Scientist: The target is crystal protein ET79 from Bacteroidota: MARSVKMTVNNNTGKVLKLRPQEPVHGKFTSGPPATIEASGSWTCTTRTGGSYGPEGTVTYETDGGNTTVEFYYNHPVGSGASSYRVSANPSDSMGYEIKGSFKGHDQNITFELYPIS

The starting nanobody, numbered sequentially along its chain, is: EVQLQASGGGLVQAGGSLRLSCAASGSFDSINVMAWYRQSPGKERELVAKSFRSYKKYADSVKGRFTISNDAAKNTVDLQMNSLKPEDTAVYYCNANVQRYTGTGQRGEDVWGQGTQVTVSS

A model of the two together, with the target as the first chain:
Amino acid sequence: MARSVKMTVNNNTGKVLKLRPQEPVHGKFTSGPPATIEASGSWTCTTRTGGSYGPEGTVTYETDGGNTTVEFYYNHPVGSGASSYRVSANPSDSMGYEIKGSFKGHDQNITFELYPIS
Amino acid sequence: EVQLQASGGGLVQAGGSLRLSCAASGSFDSINVMAWYRQSPGKERELVAKSFRSYKKYADSVKGRFTISNDAAKNTVDLQMNSLKPEDTAVYYCNANVQRYTGTGQRGEDVWGQGTQVTVSS
Repeated sequence: MARSVKMTVNNNTGKVLKLRPQEPVHGKFTSGPPATIEASGSWTCTTRTGGSYGPEGTVTYETDGGNTTVEFYYNHPVGSGASSYRVSANPSDSMGYEIKGSFKGHDQNITFELYPIS
Repeated sequence: EVQLQASGGGLVQAGGSLRLSCAASGSFDSINVMAWYRQSPGKERELVAKSFRSYKKYADSVKGRFTISNDAAKNTVDLQMNSLKPEDTAVYYCNANVQRYTGTGQRGEDVWGQGTQVTVSS
């Protein structure tokens, strides 16, 4: 019943991203979010031993002196529920993004690509 | 159900030019990023150029010689290849990351074209 999600951010924006510390809603980090992301960074969240919930949470980074944030939401439920992922920038037009991966299986590998708008 | 149709490959002498074209068709919500990759015999597939709006990324080996361009209205991406070298000989693959939106999230799927051979003779 174990589930894992490795999440990789590839940062093509040209800006350094700084972590806002957060804990997962469900699961645990087996590899925690890096404090900064320049070109690339990753983290892995897994089902807790004996836990009933798959990995779920939000990892938030900031840039532009705190005026811009990007949130990476992940949810990989146990059972028959579909996995879901979201990238939310604030301001919403501050960067472009893609979410890539197979979105199948117990151990998922998801990539968030970030792009400058201009 | 998404298909990428690539064209424009062939044989050219060193110093020559080729233009590759790729069009996406089928059922999808959006395509934001299109790219060209290449693979030479005995080597891994490598990124040549990637396009997202005005953002362009090129492999170091092709900077200044290749230009990627996209037409979002037509879902096409072209690669203008100038000053070709024998080292550019490879199968060139078009790639698109097709976005699909669900009620709770977003997913991207990489779709690949069939490949087109580019051969540069000395």

Colleague: All structures and outcomes here come from computer prediction, not from measurement.

Scientist: The first step is F52→Q with Y55→F in the nanobody's CDR2. F52 rests on target G96 and Y115, while Y55 hydrogen-bonds to target N12 and lies against Y115 and P116. What happens?

Colleague: The pair is predicted to be harmful, and the nanobody has no reliable placement. Losing either the ring at 52 or the hydroxyl at 55 could be responsible.

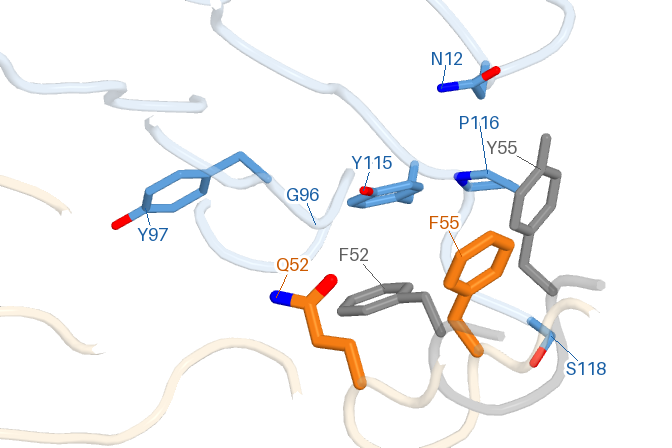
F52→Q and Y55→F near target N12, G96, Y115 and P116, with old side chains gray, new ones orange and target residues blue. These views use one predicted model apiece and draw its polar contacts as dashes; only those that persist from model to model count as bonds in the text.

Scientist: What about I31→L, R107→E and G108→S? In CDR1, I31 has no steady partner. In CDR3, R107 touches target F103 and hydrogen-bonds to the S83 backbone, and G108 pairs backbones with target I99.

Colleague: This is computed to be unfavorable, with no dependable pose. The charge reversal may matter, but its effect can't be separated from the others.

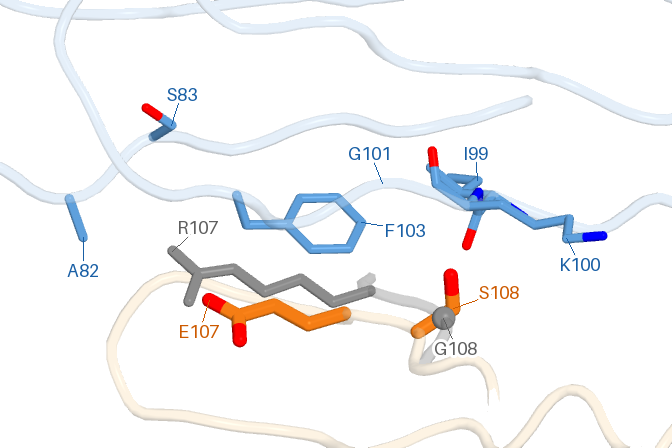
R107→E and G108→S near target S83, I99 and F103.

Scientist: Next come V33→F, T104→D and D110→E. V33 in CDR1 contacts target E98 and Y115. In CDR3, T104 makes a backbone hydrogen bond to target R86, and D110 a salt bridge to target K100.

Colleague: They are predicted to be harmful, leaving the binding mode uncertain. The bulky ring at 33 is one possible cause.

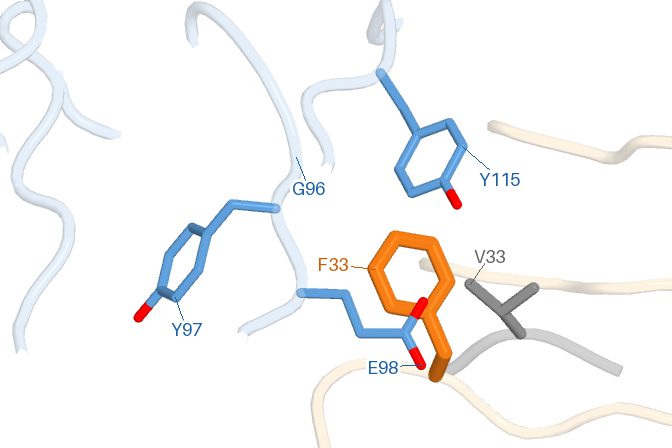
V33→F near target E98 and Y115.

Scientist: And R107→I alone, at the residue meeting target S83 and F103?

Colleague: It is computed to be unfavorable, and no clear pose emerges. Isoleucine lacks arginine's reach and side-chain hydrogen bonding, which this loop probably uses.

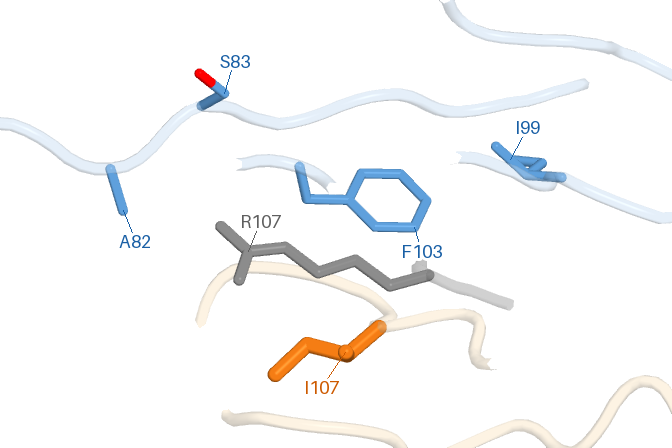
R107→I near target S83 and F103.

Scientist: How about Y55→I with G108→D? The tyrosine meets target N12, Y115 and P116, and the glycine bonds to the target's I99 backbone.

Colleague: That combination is predicted to be harmful, so the starting design remains the current lead. Without a trustworthy pose, I can't tell the lost ring's effect from the added charge's.

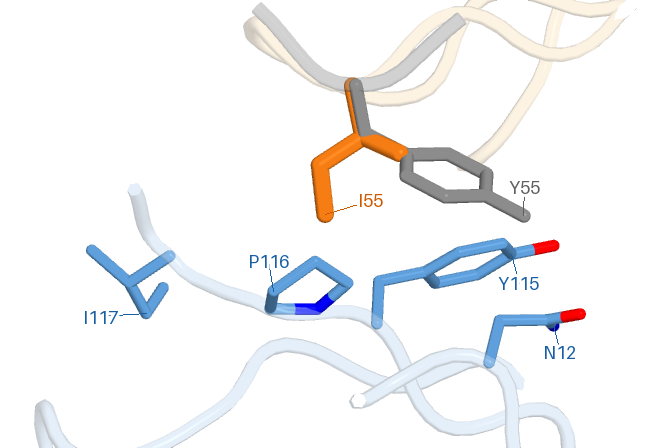
Y55→I near target N12, Y115 and P116.

Scientist: What does V33→L do, where valine lies against target E98 and Y115?

Colleague: It is predicted to be very helpful and becomes the current lead. Leucine touches E98 but not Y115. The nanobody's K50 now hydrogen-bonds to target Y115 and escapes the like charge of target K100, while its F52 and Q99 gain contact with target E98. The longer side chain seems to settle its neighbors better against this strand.

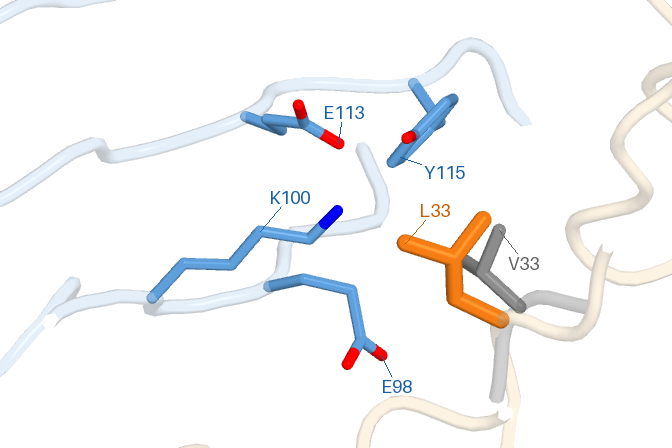
V33→L near target E98, K100 and Y115.

Scientist: Now take Q106→W with G108→S in CDR3. Q106 pairs backbones with target Y85 and touches Y97 and I99, and G108 still bonds to target I99.

Colleague: Together they are computed to be strongly unfavorable, with no credible placement. Enlarging both residues may disturb the loop's backbone pairing in this design.

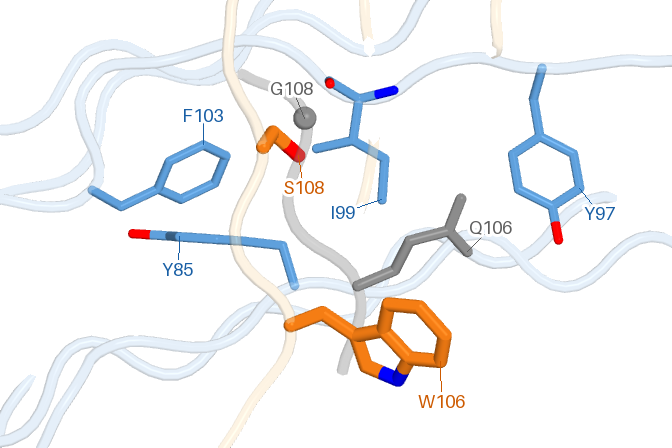
Q106→W and G108→S near target Y85, Y97, I99 and F103.

Scientist: And L33→F with S54→R? L33 leans on target E98, and S54 in CDR2 only grazes target S118.

Colleague: The step is predicted to be very harmful, and the pose is unresolved. A ring may fit poorly at 33, though the arginine could also be responsible.

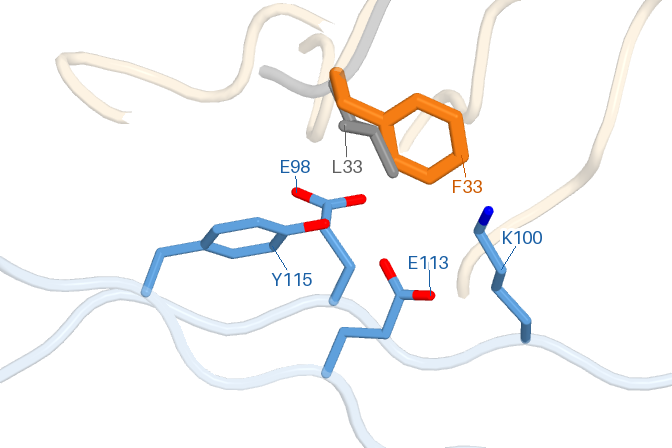
L33→F near target E98, K100 and Y115.

Scientist: What about L33→D and T104→W, replacing the leucine on target E98 and the threonine whose backbone bonds to target R86?

Colleague: These are computed to be highly unfavorable, with no settled pose. An aspartate beside E98 would plausibly be repelled, but the tryptophan's share is unknown.

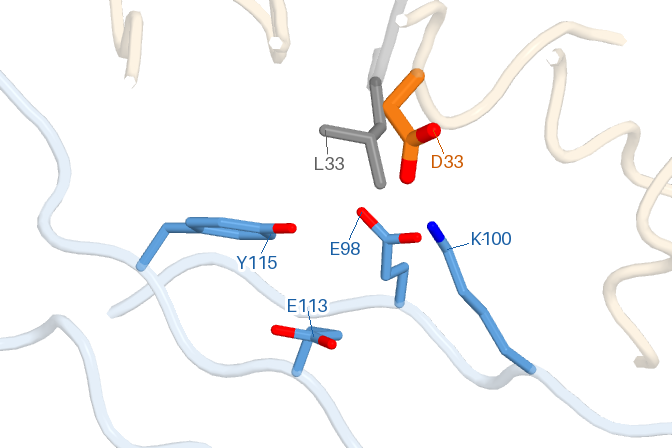
L33→D near target E98, K100 and E113.

Scientist: Suppose Q106→W comes alone, at the glutamine meeting target Y85, Y97 and I99.

Colleague: Here it is predicted to be very harmful. Tryptophan keeps the Y85 backbone pairing, adds a backbone bond to target S84 and lies against R86, but the nanobody shifts. Its K50 gains a salt bridge to target E98, while its F52 leaves target E98 and Y115 and its Y55 loses the bond to target N12. Those CDR2 losses may outweigh the gains.

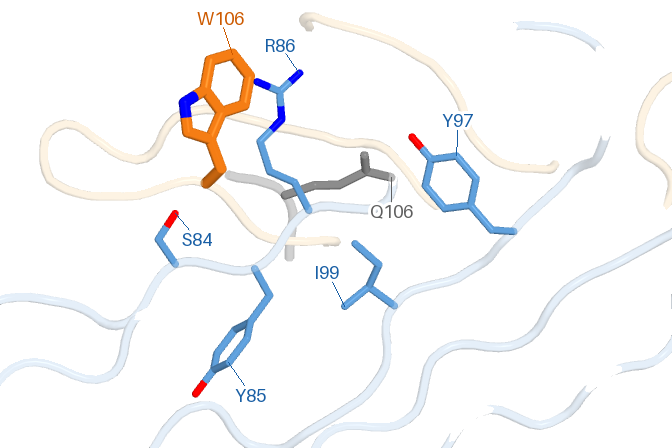
Q106→W near target S84, Y85 and R86.

Scientist: Then there are L33→M, F52→V and R53→K. L33 touches target E98, F52 covers target G96, E98 and Y115, and R53 in CDR2 brushes target I117.

Colleague: The set is computed to be favorable and gives the new current lead. M33 stays on E98, V52 retains G96 and Y115, and K53 rests on I117 and forms a salt bridge with target D93. The pose shifts, bringing the nanobody's N32 to target Y97 and its K50 into a salt bridge with E98, while its Y55 leaves target N12. Better charge pairing may explain the gain, though no single mutation can be credited.

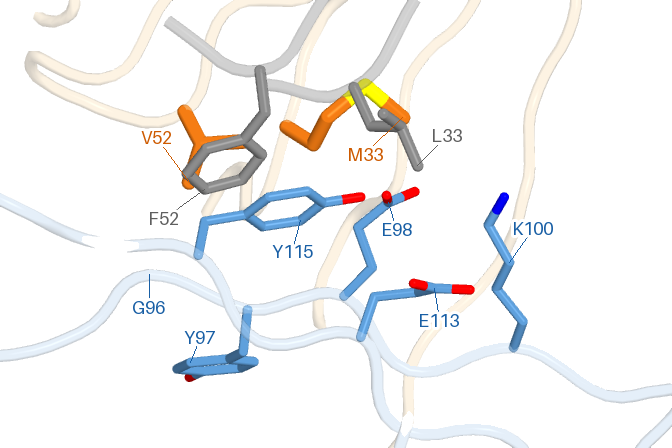
L33→M and F52→V near target G96, E98 and Y115.

Scientist: What of V52→I, with valine sitting on target G96 and Y115?

Colleague: It is predicted to be very harmful. Isoleucine keeps both partners, although the nanobody's R107 trades target F103 for S84 and its Q106 gains target R86. These contacts don't readily explain so large a loss.

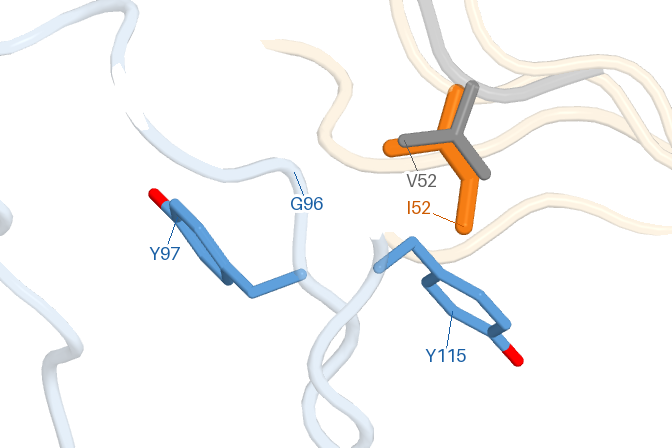
V52→I near target G96, Y97 and Y115.

Scientist: Consider N32→T, N97→Q and R107→F. In CDR1, N32 touches target Y97. In CDR3, N97 meets target E98 and bonds to the I99 backbone, while R107 touches target F103 and bonds to its backbone.

Colleague: A strongly unfavorable result is computed, without a reliable pose. Disturbed hydrogen bonds to the target's backbone are a possible reason.

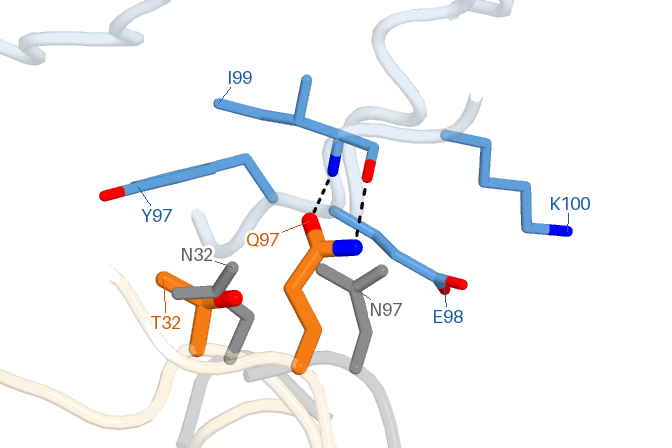
N32→T and N97→Q near target Y97, E98 and I99.

Scientist: What about Q106→W on the current lead, where the glutamine's backbone bonds to target S84 and Y85?

Colleague: This time it is predicted to be helpful, and it is carried forward. Both bonds remain, and the ring lies against target R86, an attractive partner for an aromatic side chain. This lead has already shifted, so it may accept tryptophan without sacrificing CDR2 contacts.

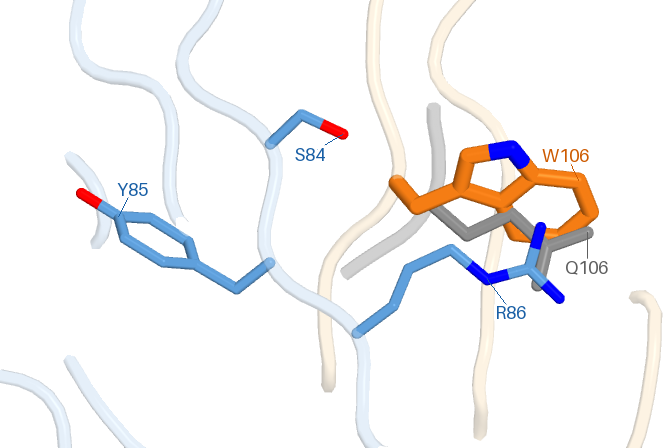
Q106→W near target S84, Y85 and R86.

Scientist: And G105→P with D110→F in CDR3? G105 skims target A82, S83 and S84, and D110 now sits near the like charge of target E98.

Colleague: They are computed to be very unfavorable, and the placement becomes uncertain. Proline may restrict the loop too much, or phenylalanine may be too bulky, despite removing a repulsion.

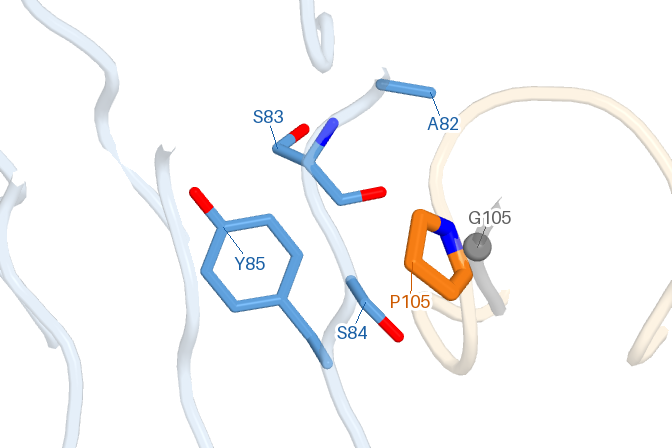
G105→P near target A82, S83 and S84.

Scientist: How do S30→D and G108→S fare? S30 in CDR1 has no steady partner, and G108 now only lightly touches target I99 and F103.

Colleague: The pair is predicted to be helpful and becomes the current lead. D30 forms a salt bridge with target R86, which the nanobody's Q99 also hydrogen-bonds, and S108 rests on F103. The nanobody's W106 loses its pairing with target Y85, and its R107 leaves F103. The bonds to R86 plausibly compensate, and serine may fit now that 108 no longer pairs with I99, but neither mutation is isolated.

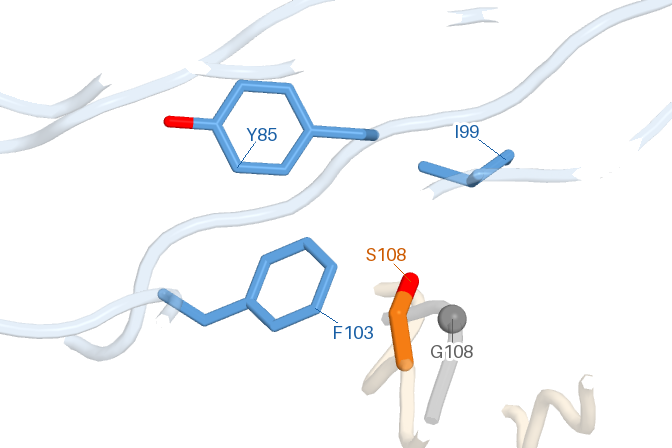
G108→S near target Y85, I99 and F103.

Scientist: Next are D30→F, Y55→N and R107→L. D30 pairs with target R86, Y55 lies on target Y115 and P116, and R107 touches target A82.

Colleague: This step is computed to be strongly unfavorable. N55 keeps its partners and bonds to the P116 backbone, but F30 hardly reaches R86 and L107 has no steady contact. The nanobody's K53 also loses target D93, and its Q99 loses R86. The broken salt bridges are a likely cost.

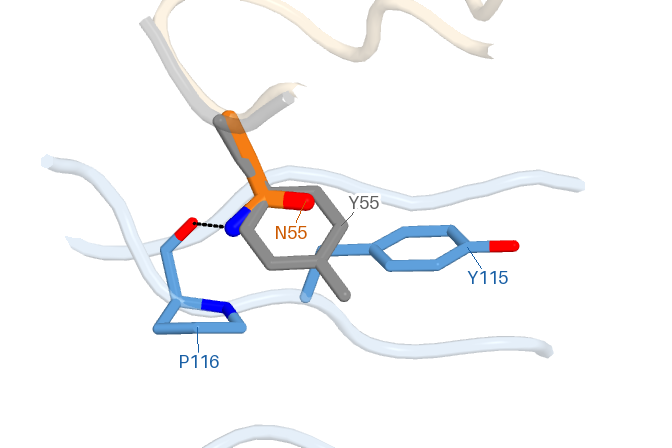
Y55→N near target Y115 and P116.

Scientist: What about K50→L in CDR2? The lysine forms a salt bridge with target E98, touches and hydrogen-bonds to Y115, and sits near the like-charged K100.

Colleague: It is predicted to be harmless but no improvement, so the current lead keeps lysine. Leucine retains only the packing against Y115. Relief from K100's repulsion may offset the lost bonds.

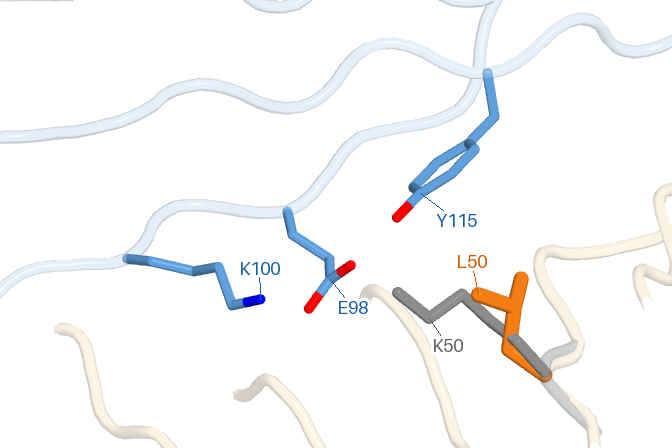
K50→L near target E98, K100 and Y115.

Scientist: And M33→Y, where methionine rests on target E98?

Colleague: That is predicted to be very harmful, with no convincing pose. As in the combinations containing phenylalanine at 33, a rigid ring probably fits worse than a flexible aliphatic chain.

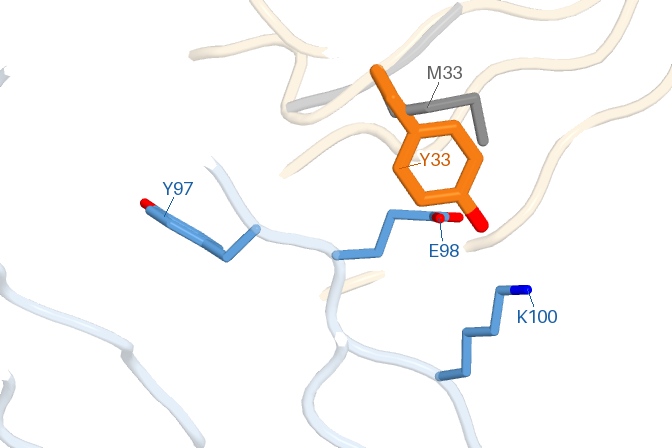
M33→Y near target Y97, E98 and K100.

Scientist: Which design is best overall?

Colleague: The one carrying S30→D, V33→M, F52→V, R53→K, Q106→W and G108→S. It is predicted to be far better than the start, with a confidently modelled interface: EVQLQASGGGLVQAGGSLRLSCAASGSFDDINMMAWYRQSPGKERELVAKSVKSYKKYADSVKGRFTISNDAAKNTVDLQMNSLKPEDTAVYYCNANVQRYTGTGWRSEDVWGQGTQVTVSS

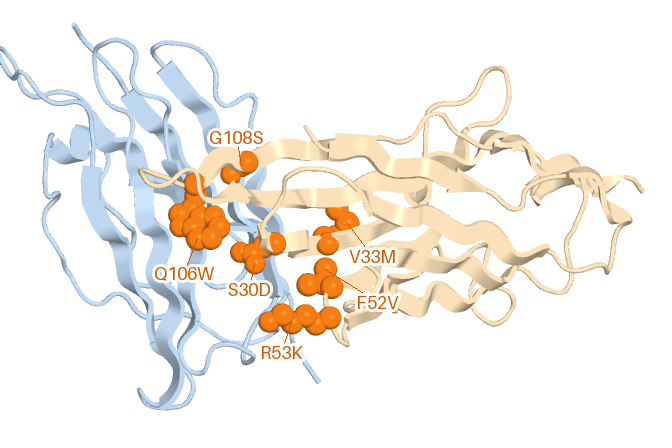
The final complex, with the target pale blue, the nanobody pale orange and side chains that differ from the start as orange spheres.

Scientist: What does this target want from a binder?

Colleague: The predictions favor covering the target strand around G96 to E98 and the neighboring Y115. That suits leucine or methionine at nanobody position 33, valine at 52 in the final pose, and tyrosine at 55, although 55 is never changed alone. Position 50 takes lysine or leucine.

They also favor designs with aspartate at 30 facing target R86 and lysine at 53 facing target D93, though both arrive with other mutations. In CDR3, the nanobody's N97, Q99 and W106 hydrogen-bond to the target's strands, with arginine retained at 107 and serine at 108 against target F103.

They disfavor aromatic rings at 33, isoleucine at 52 or 107, and probably an acid at 33. Context matters too: tryptophan at 106 is computed to be favorable only after the mutations at 33, 52 and 53 have shifted the pose.